# Editing a minibinder against a BolA family protein

The target is a BolA family protein from Gilvimarinus.

Target sequence: MQAEQLQALIENAVPDSQAQVQIEGNHVHVRVVSPAFAGISPVKKQQMVYAVLNDRIASGEIHAVHMQTLTPEESASSNG

Starting binder sequence: SREENEAEIKRLIRPLALRGTRRVLASMGVDTLEGVTARLRREGDGFRIAAFWRGRLLVTVYASRNTLIINA

Folding the sequences together gives this model.
Amino acid sequence: MQAEQLQALIENAVPDSQAQVQIEGNHVHVRVVSPAFAGISPVKKQQMVYAVLNDRIASGEIHAVHMQTLTPEESASSNG
Amino acid sequence: SREENEAEIKRLIRPLALRGTRRVLASMGVDTLEGVTARLRREGDGFRIAAFWRGRLLVTVYASRNTLIINA
Repeated sequence: MQAEQLQALIENAVPDSQAQVQIEGNHVHVRVVSPAFAGISPVKKQQMVYAVLNDRIASGEIHAVHMQTLTPEESASSNG
Repeated sequence: SREENEAEIKRLIRPLALRGTRRVLASMGVDTLEGVTARLRREGDGFRIAAFWRGRLLVTVYASRNTLIINA
């Protein structure tokens, strides 16, 4: 699996989003920023992104996941 | 409310920890949960589950408002 393919899958699943994906063997790091995350529960936005990874985690292809799901405002704050 | 958000986080991570535990055990040829213990604790703004088999750490799952971390 290529990082660009996963990025595209995530960006297709989350409206108006930008995803940054880094894959190191069976470890995956994802940072997703979207205004669509505003106004929905913290769990719901994480489930939207997790659903993209679900089959690969269940198969054992992915052993470790680090996911961040942020609004643009939250993303700007975390860069400071 | 805080209680509702915390309950949602726990509902998110408990099934993930269970699924991860079963997958790791299956890779070891184990098809039972006998010998598994799990601990849930508050950590920062979220919660972490750690699952053990015969004292051996198999899986951790952490979640908070903006972060989900799975190690299996």

All structures and binding outcomes here are predicted by computer, and none has been measured.

## E8F/R23E/L68Y

Q: How does E8F/R23E/L68Y compare with the starting design, our first reference?

A: Computed binding goes down sharply. Leu68, on the binder's fourth strand, lies against target Tyr50 and Met67. Tyrosine keeps the backbone pairing with Met67 but leaves Tyr50 and hydrogen-bonds to the backbone of target Pro42. On the first helix, position 8 trades target Val43 for Pro42, and position 23 loses target Gly60. No single edit can be blamed.

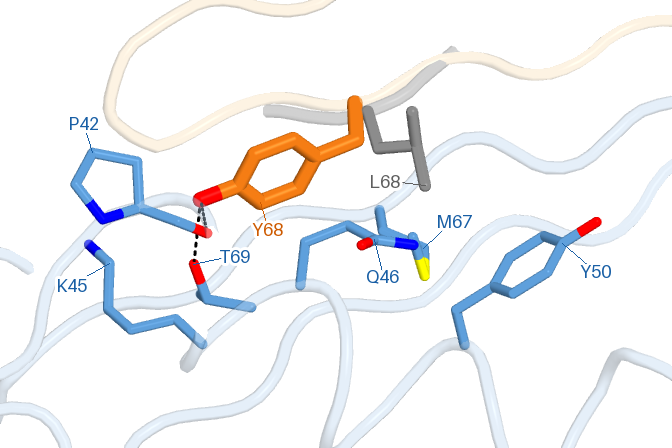
L68Y near target Pro42, Gln46, Tyr50 and Met67, with the old side chain gray, the new one orange and target residues blue. Throughout, dashed lines are the polar contacts of just the one model drawn; a bond that most other predictions lack is treated as absent in the text.

## I9M

Q: What follows from I9M, in the binder's first helix?

A: Computed binding holds steady, so the reference stays. Ile9 only grazes target Val43, whereas the longer methionine rests against it. Meanwhile binder Leu12 loses target Gln47 and binder Leu68 loses a hydrogen bond to target Gln46, which may offset the gain.

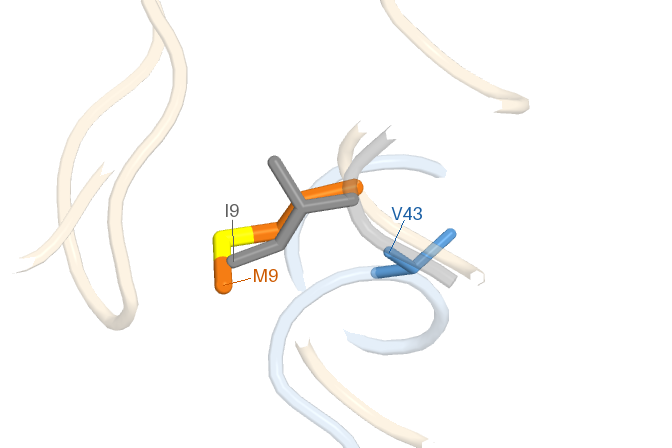
I9M beside target Val43.

## I9V/R65L/L68K

Q: How does the binder fare with I9V/R65L/L68K?

A: Computed binding falls a long way. No reliable placement of the binder emerges, so the new contacts are unknown. In the reference, the binder's loop residue Arg65 meets target Pro42, and Leu68 sits against target Tyr50 and Met67. Charged lysine may be costly on that hydrophobic patch, though this variant does not isolate it.

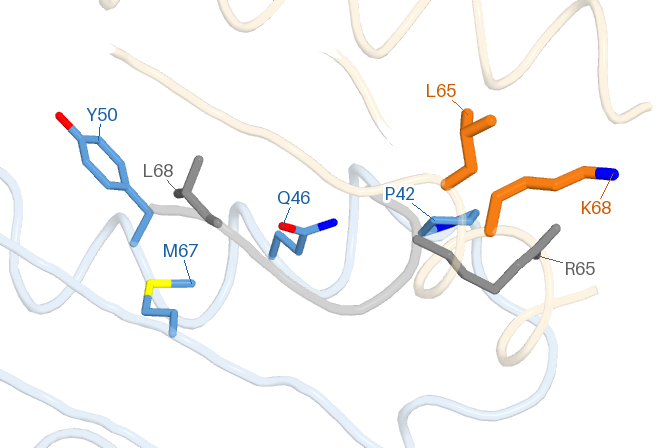
L68K and R65L laid onto the reference pose, with target Pro42, Gln46, Tyr50 and Met67.

## N66V/L68H/A72Q

Q: What does N66V/L68H/A72Q do, in and around the binder's fourth strand?

A: It sends computed binding far down. Backbone pairing with the target survives at all three positions, and Gln72 adds contact with target His63. However, Val66 cannot make asparagine's hydrogen bond to target Lys45, His68 leaves target Tyr50, and binder Arg19 loses its bonds to target Tyr50 and Asn54. Strand pairing alone appears insufficient.

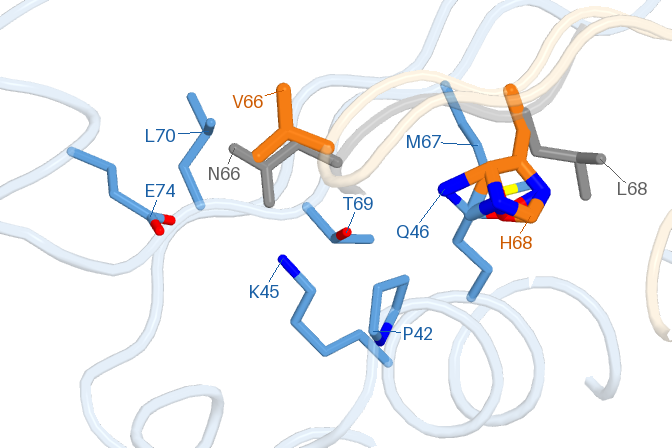
N66V and L68H with target Lys45, Gln46, Met67, Thr69 and Leu70.

## E8P/R65F/N66L

Q: Where does E8P/R65F/N66L take computed binding?

A: Steeply down. The binder adopts a different pose, and the edited positions, formerly touching target residues such as Val43, Pro42 and Lys45, find no lasting partner. Proline can disrupt a helix, and the loop edits remove polar side chains; either could contribute.

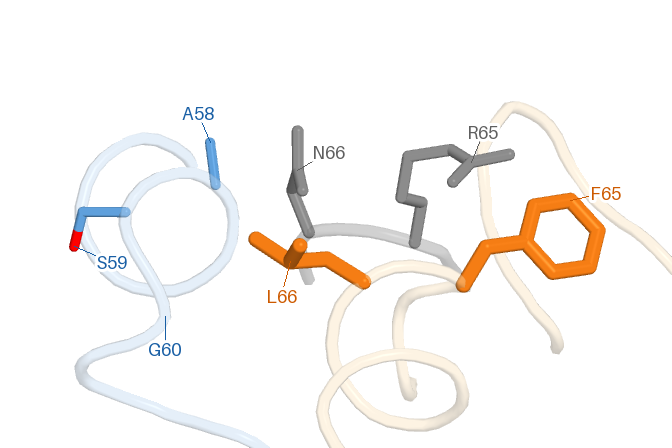
N66L and R65F with the old binder laid onto the new pose, near target Ala58, Ser59 and Gly60.

## R65E

Q: R65E reverses a charge in the binder's loop. What is the result?

A: Computed binding is about the same, and the edit is not kept. Glutamate preserves the contact with target Pro42 and the backbone hydrogen bond to Gln46, while the bond to Lys45 disappears. A positive charge here seems dispensable.

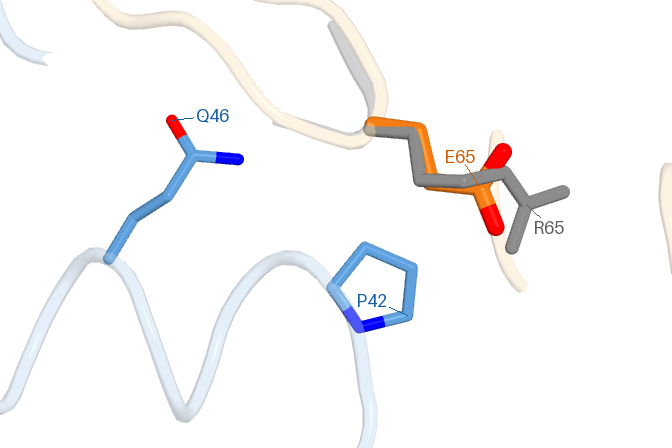
R65E beside target Pro42 and Gln46.

## L16F

Q: What happens when L16F places an aromatic ring on the first helix?

A: Computed binding goes down. Both side chains touch target Tyr50, but with phenylalanine present, binder Leu68 loses Tyr50 and its backbone bond to target Gln46. Each loss is tolerated in an earlier variant, so the contacts do not clearly explain the decline.

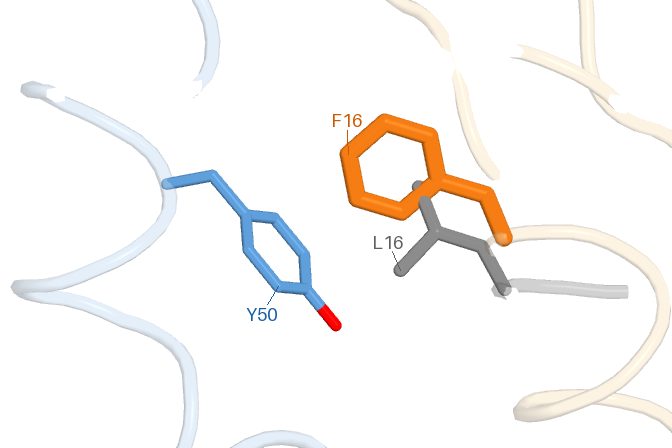
L16F next to target Tyr50.

## L68W

Q: What is the effect of L68W by itself?

A: The effect is a large drop in computed binding. Tryptophan keeps the backbone pairing, but its side chain lies against target Val43 and Gln46 instead of Tyr50 and Met67. Binder Ser64 and Arg19 also lose hydrogen bonds to target Gln46 and Asn54, respectively. Leucine probably fits a space that this bulky ring cannot.

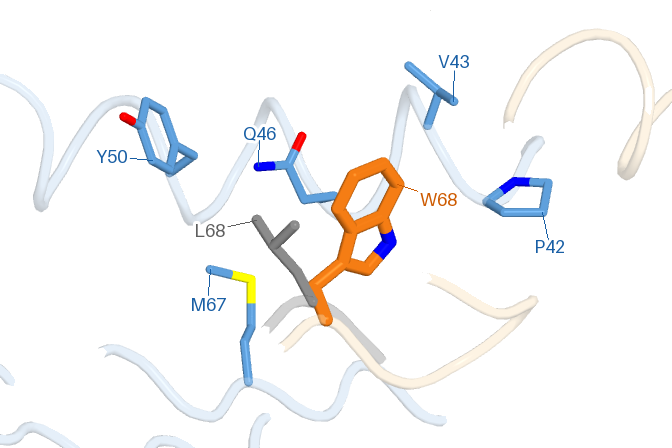
L68W among target Val43, Gln46, Tyr50 and Met67.

## L12W

Q: What is the effect of L12W, on the first helix?

A: Computed binding goes up, and this variant becomes the reference. Leu12 touches Val43 and Gln47 on a target helix. Tryptophan retains both, extends to target Gln46 and Tyr50, and hydrogen-bonds to Gln46. Nearby, Gln46 gains a backbone bond with binder Thr67 and loses those with Arg65 and Leu68. The indole likely suits this partly polar surface because it combines a broad face with a hydrogen-bond donor.

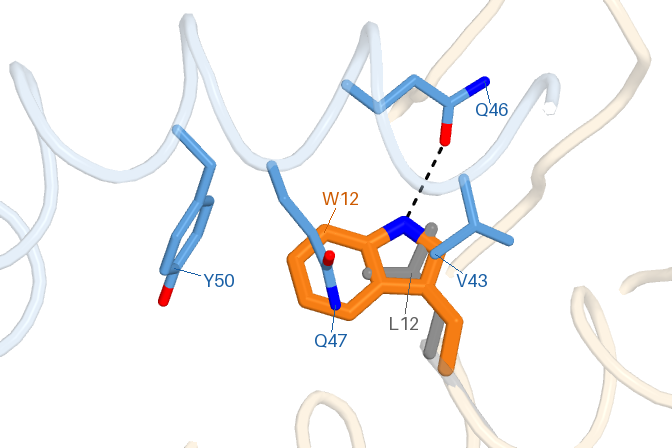
L12W with target Val43, Gln46, Gln47 and Tyr50.

## R56V

Q: With Trp12 in place, what does R56V do in the binder's third strand?

A: It leaves computed binding essentially unchanged and is set aside. Neither arginine nor valine makes persistent contact with the target, which probably explains the indifference.

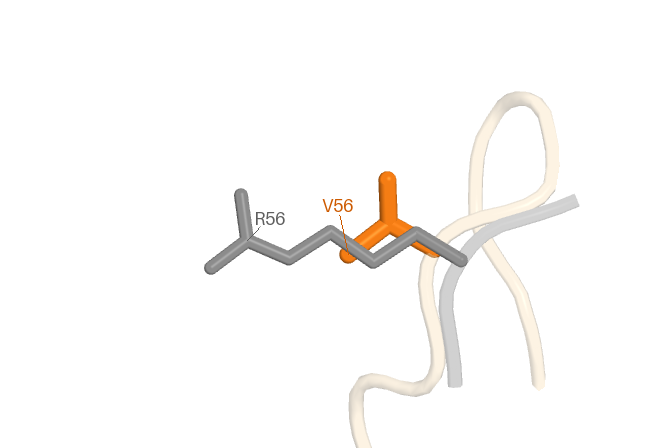
R56V, with no target residue near enough to draw.

## N5D

Q: How does the design respond to N5D, early in the first helix?

A: Computed binding stays level, and Asn5 remains. The similarly shaped aspartate meets target Pro42 just as asparagine does, and its charge finds no new partner.

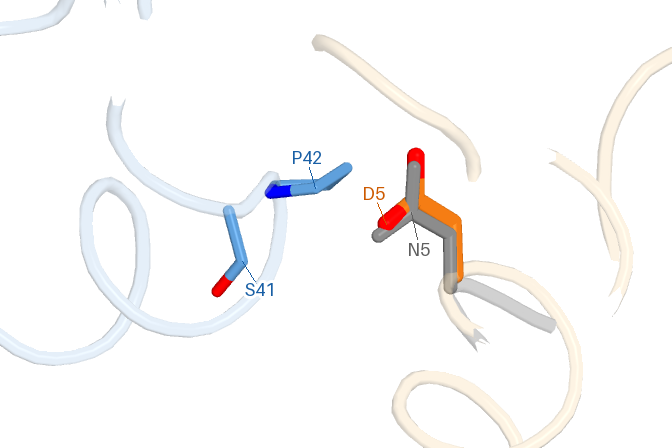
N5D near target Ser41 and Pro42.

## R23I

Q: And R23I, farther along that helix?

A: There is no clear change in computed binding, so the reference stands. Arg23 touches target Gly60, while isoleucine settles against target Ile57 and Ala58. Reaching this hydrophobic patch is apparently not enough in itself.

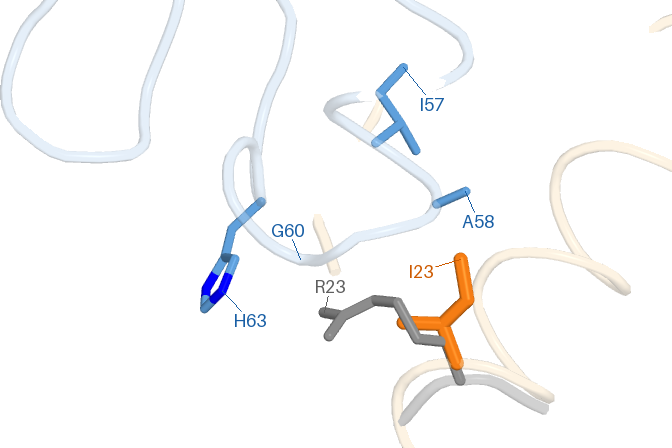
R23I with target Ile57, Ala58 and Gly60.

## I70V/N71Q/A72L

Q: What comes of I70V/N71Q/A72L, at the binder's C terminus?

A: Computed binding hardly moves, and the edits are not carried forward. Positions 70 and 72 keep their backbone bonds to target Val65 and His63, and position 71 remains peripheral. The shorter Val70 loses target Tyr50, but binder Leu68 regains it, perhaps compensating.

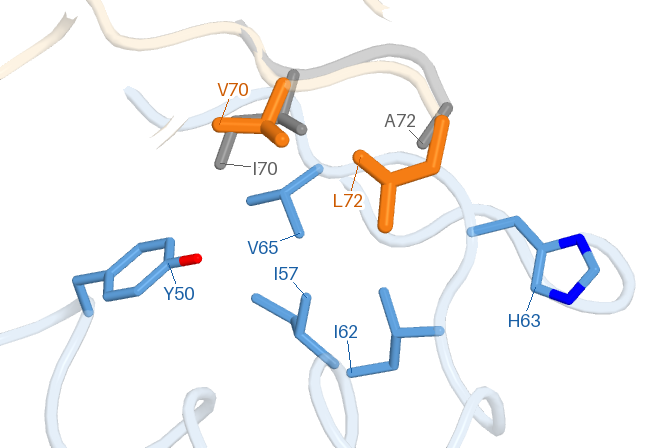
I70V and A72L with target Tyr50, Ile57, His63 and Val65.

## I69L

Q: I69L moves a side-chain branch on the fourth strand. What happens?

A: Computed binding is much as before, and Ile69 stays. Either isomer lies against target His66, suggesting that this contact does not depend on exact shape.

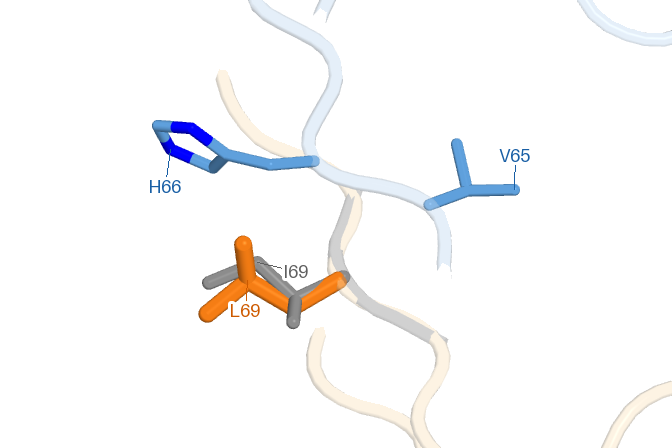
I69L beside target Val65 and His66.

## G20L/R23Y/A72M

Q: How does G20L/R23Y/A72M compare with the reference?

A: Computed binding rises, and all three edits join Trp12 in a new reference. Tyr23 rests on target Ile57 and Ala58, whereas arginine touches Gly60. Met72 keeps its backbone bond to target His63 and adds packing against His63 and Ile57. Leu20 brushes target Tyr50 and Ile57, where glycine makes no stable contact. Together they may cover the hydrophobic surface around Ile57 more fully, but their separate contributions are unknown.

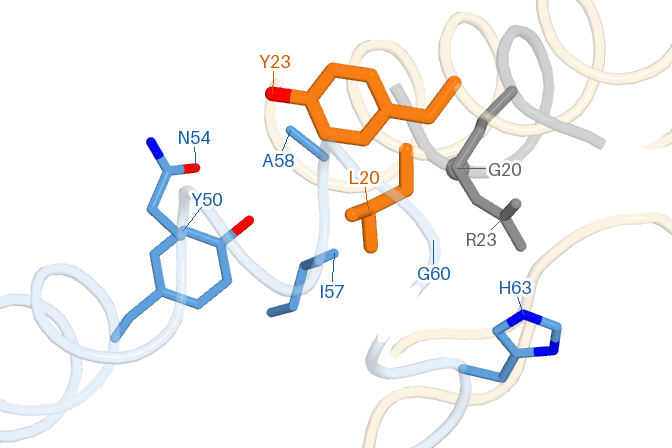
R23Y and G20L with target Tyr50, Ile57, Ala58 and Gly60.

## E8A/A63M/R65Q

Q: What does E8A/A63M/R65Q do to this reference?

A: It takes computed binding down by a wide margin. Ala8 loses glutamate's hydrogen bond to target Ser41 and its contact with Val43. Gln65 gives up target Pro42 and a salt bridge to Glu74. Met63, on the third strand, presses against target Val43 and Gln46, where alanine only skims Gln46, and binder Trp12 loses its Gln46 bond and Gln47 contact. Methionine may be crowding the tryptophan, though the other edits could matter too.

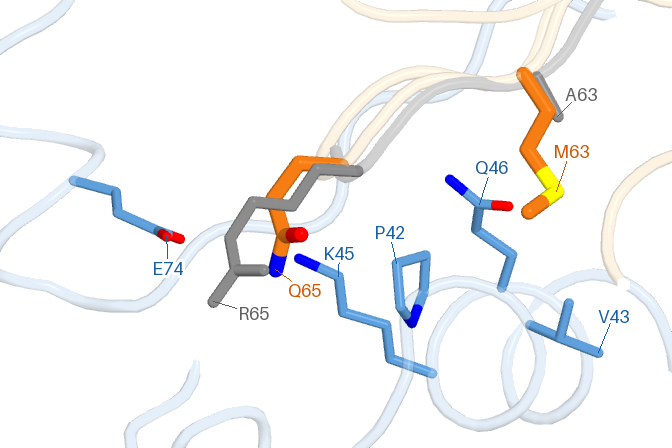
R65Q and A63M with target Pro42, Val43, Lys45, Gln46 and Glu74.

## I69V

Q: What if I69V shortens this fourth-strand side chain?

A: Computed binding is about level, so the edit is not adopted. Valine still reaches target His66, consistent with a position that accepts several aliphatic shapes.

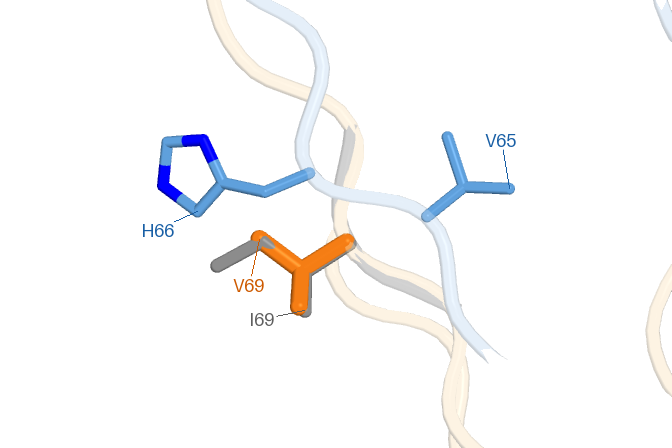
I69V next to target Val65 and His66.

## E8L

Q: What results from E8L, which removes a charge from the first helix?

A: Computed binding shows little change, and Glu8 is retained. Leucine loses the hydrogen bond to target Ser41 and only grazes Val43, while binder Arg19 and Tyr23 gain bonds to target Asn54. The Ser41 bond may be minor, or those gains may replace it.

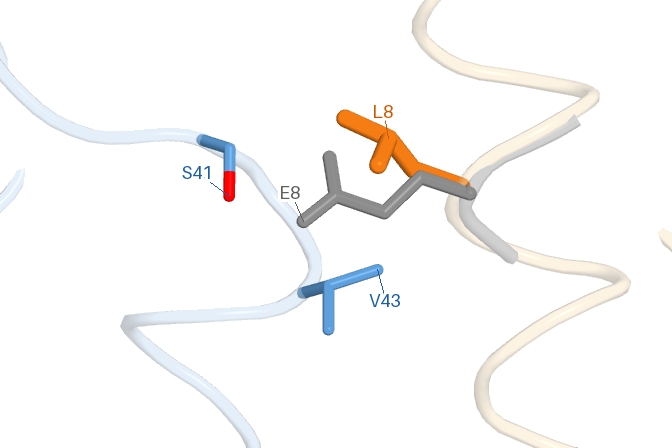
E8L beside target Ser41 and Val43.

## What this target wants from a binder

The best design carries L12W/G20L/R23Y/A72M. Its computed binding is far above that of the start, and its interface is predicted with confidence.

Final binder sequence: SREENEAEIKRWIRPLALRLTRYVLASMGVDTLEGVTARLRREGDGFRIAAFWRGRLLVTVYASRNTLIINM

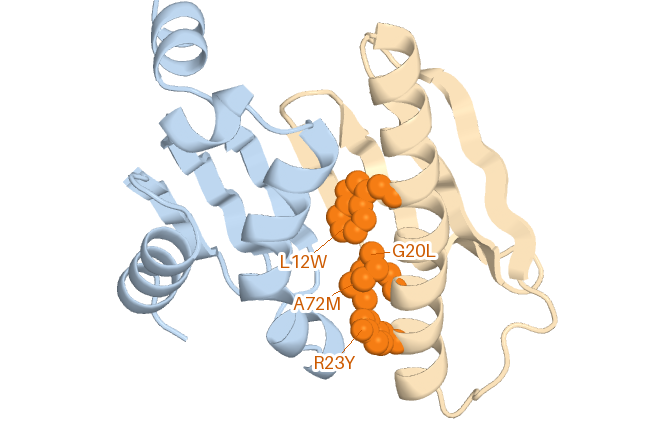
The final complex, with the target pale blue, the binder pale orange and side chains that differ from the start as orange spheres.

The predictions favor a binder that pairs a strand with the target's strand and lays a helix across the neighboring helical surface. Binder positions 66, 68, 70 and 72 form backbone bonds with target Thr69, Met67, Val65 and His63. Leucine is the preferred side chain at 68: every variant replacing it fares far worse, although only tryptophan is tested alone. Asn66, which hydrogen-bonds to target Lys45 and Glu74, may also be worth keeping, on the evidence of combined edits only.

On the binder's helix, the predictions favor tryptophan at 12, spanning target Val43 to Tyr50 and bonding to Gln46, and leucine over phenylalanine at 16. Around target Ile57, they favor the largely hydrophobic binder residues Leu20, Tyr23 and Met72 as a group.

Binder positions 5, 8, 9, 56, 65 and 69 tolerate the single edits tried. The changes to avoid are aromatic bulk at 16 or 68 and, less certainly, polar or charged residues at 68, proline in the first helix, and a large side chain at 63 alongside Trp12.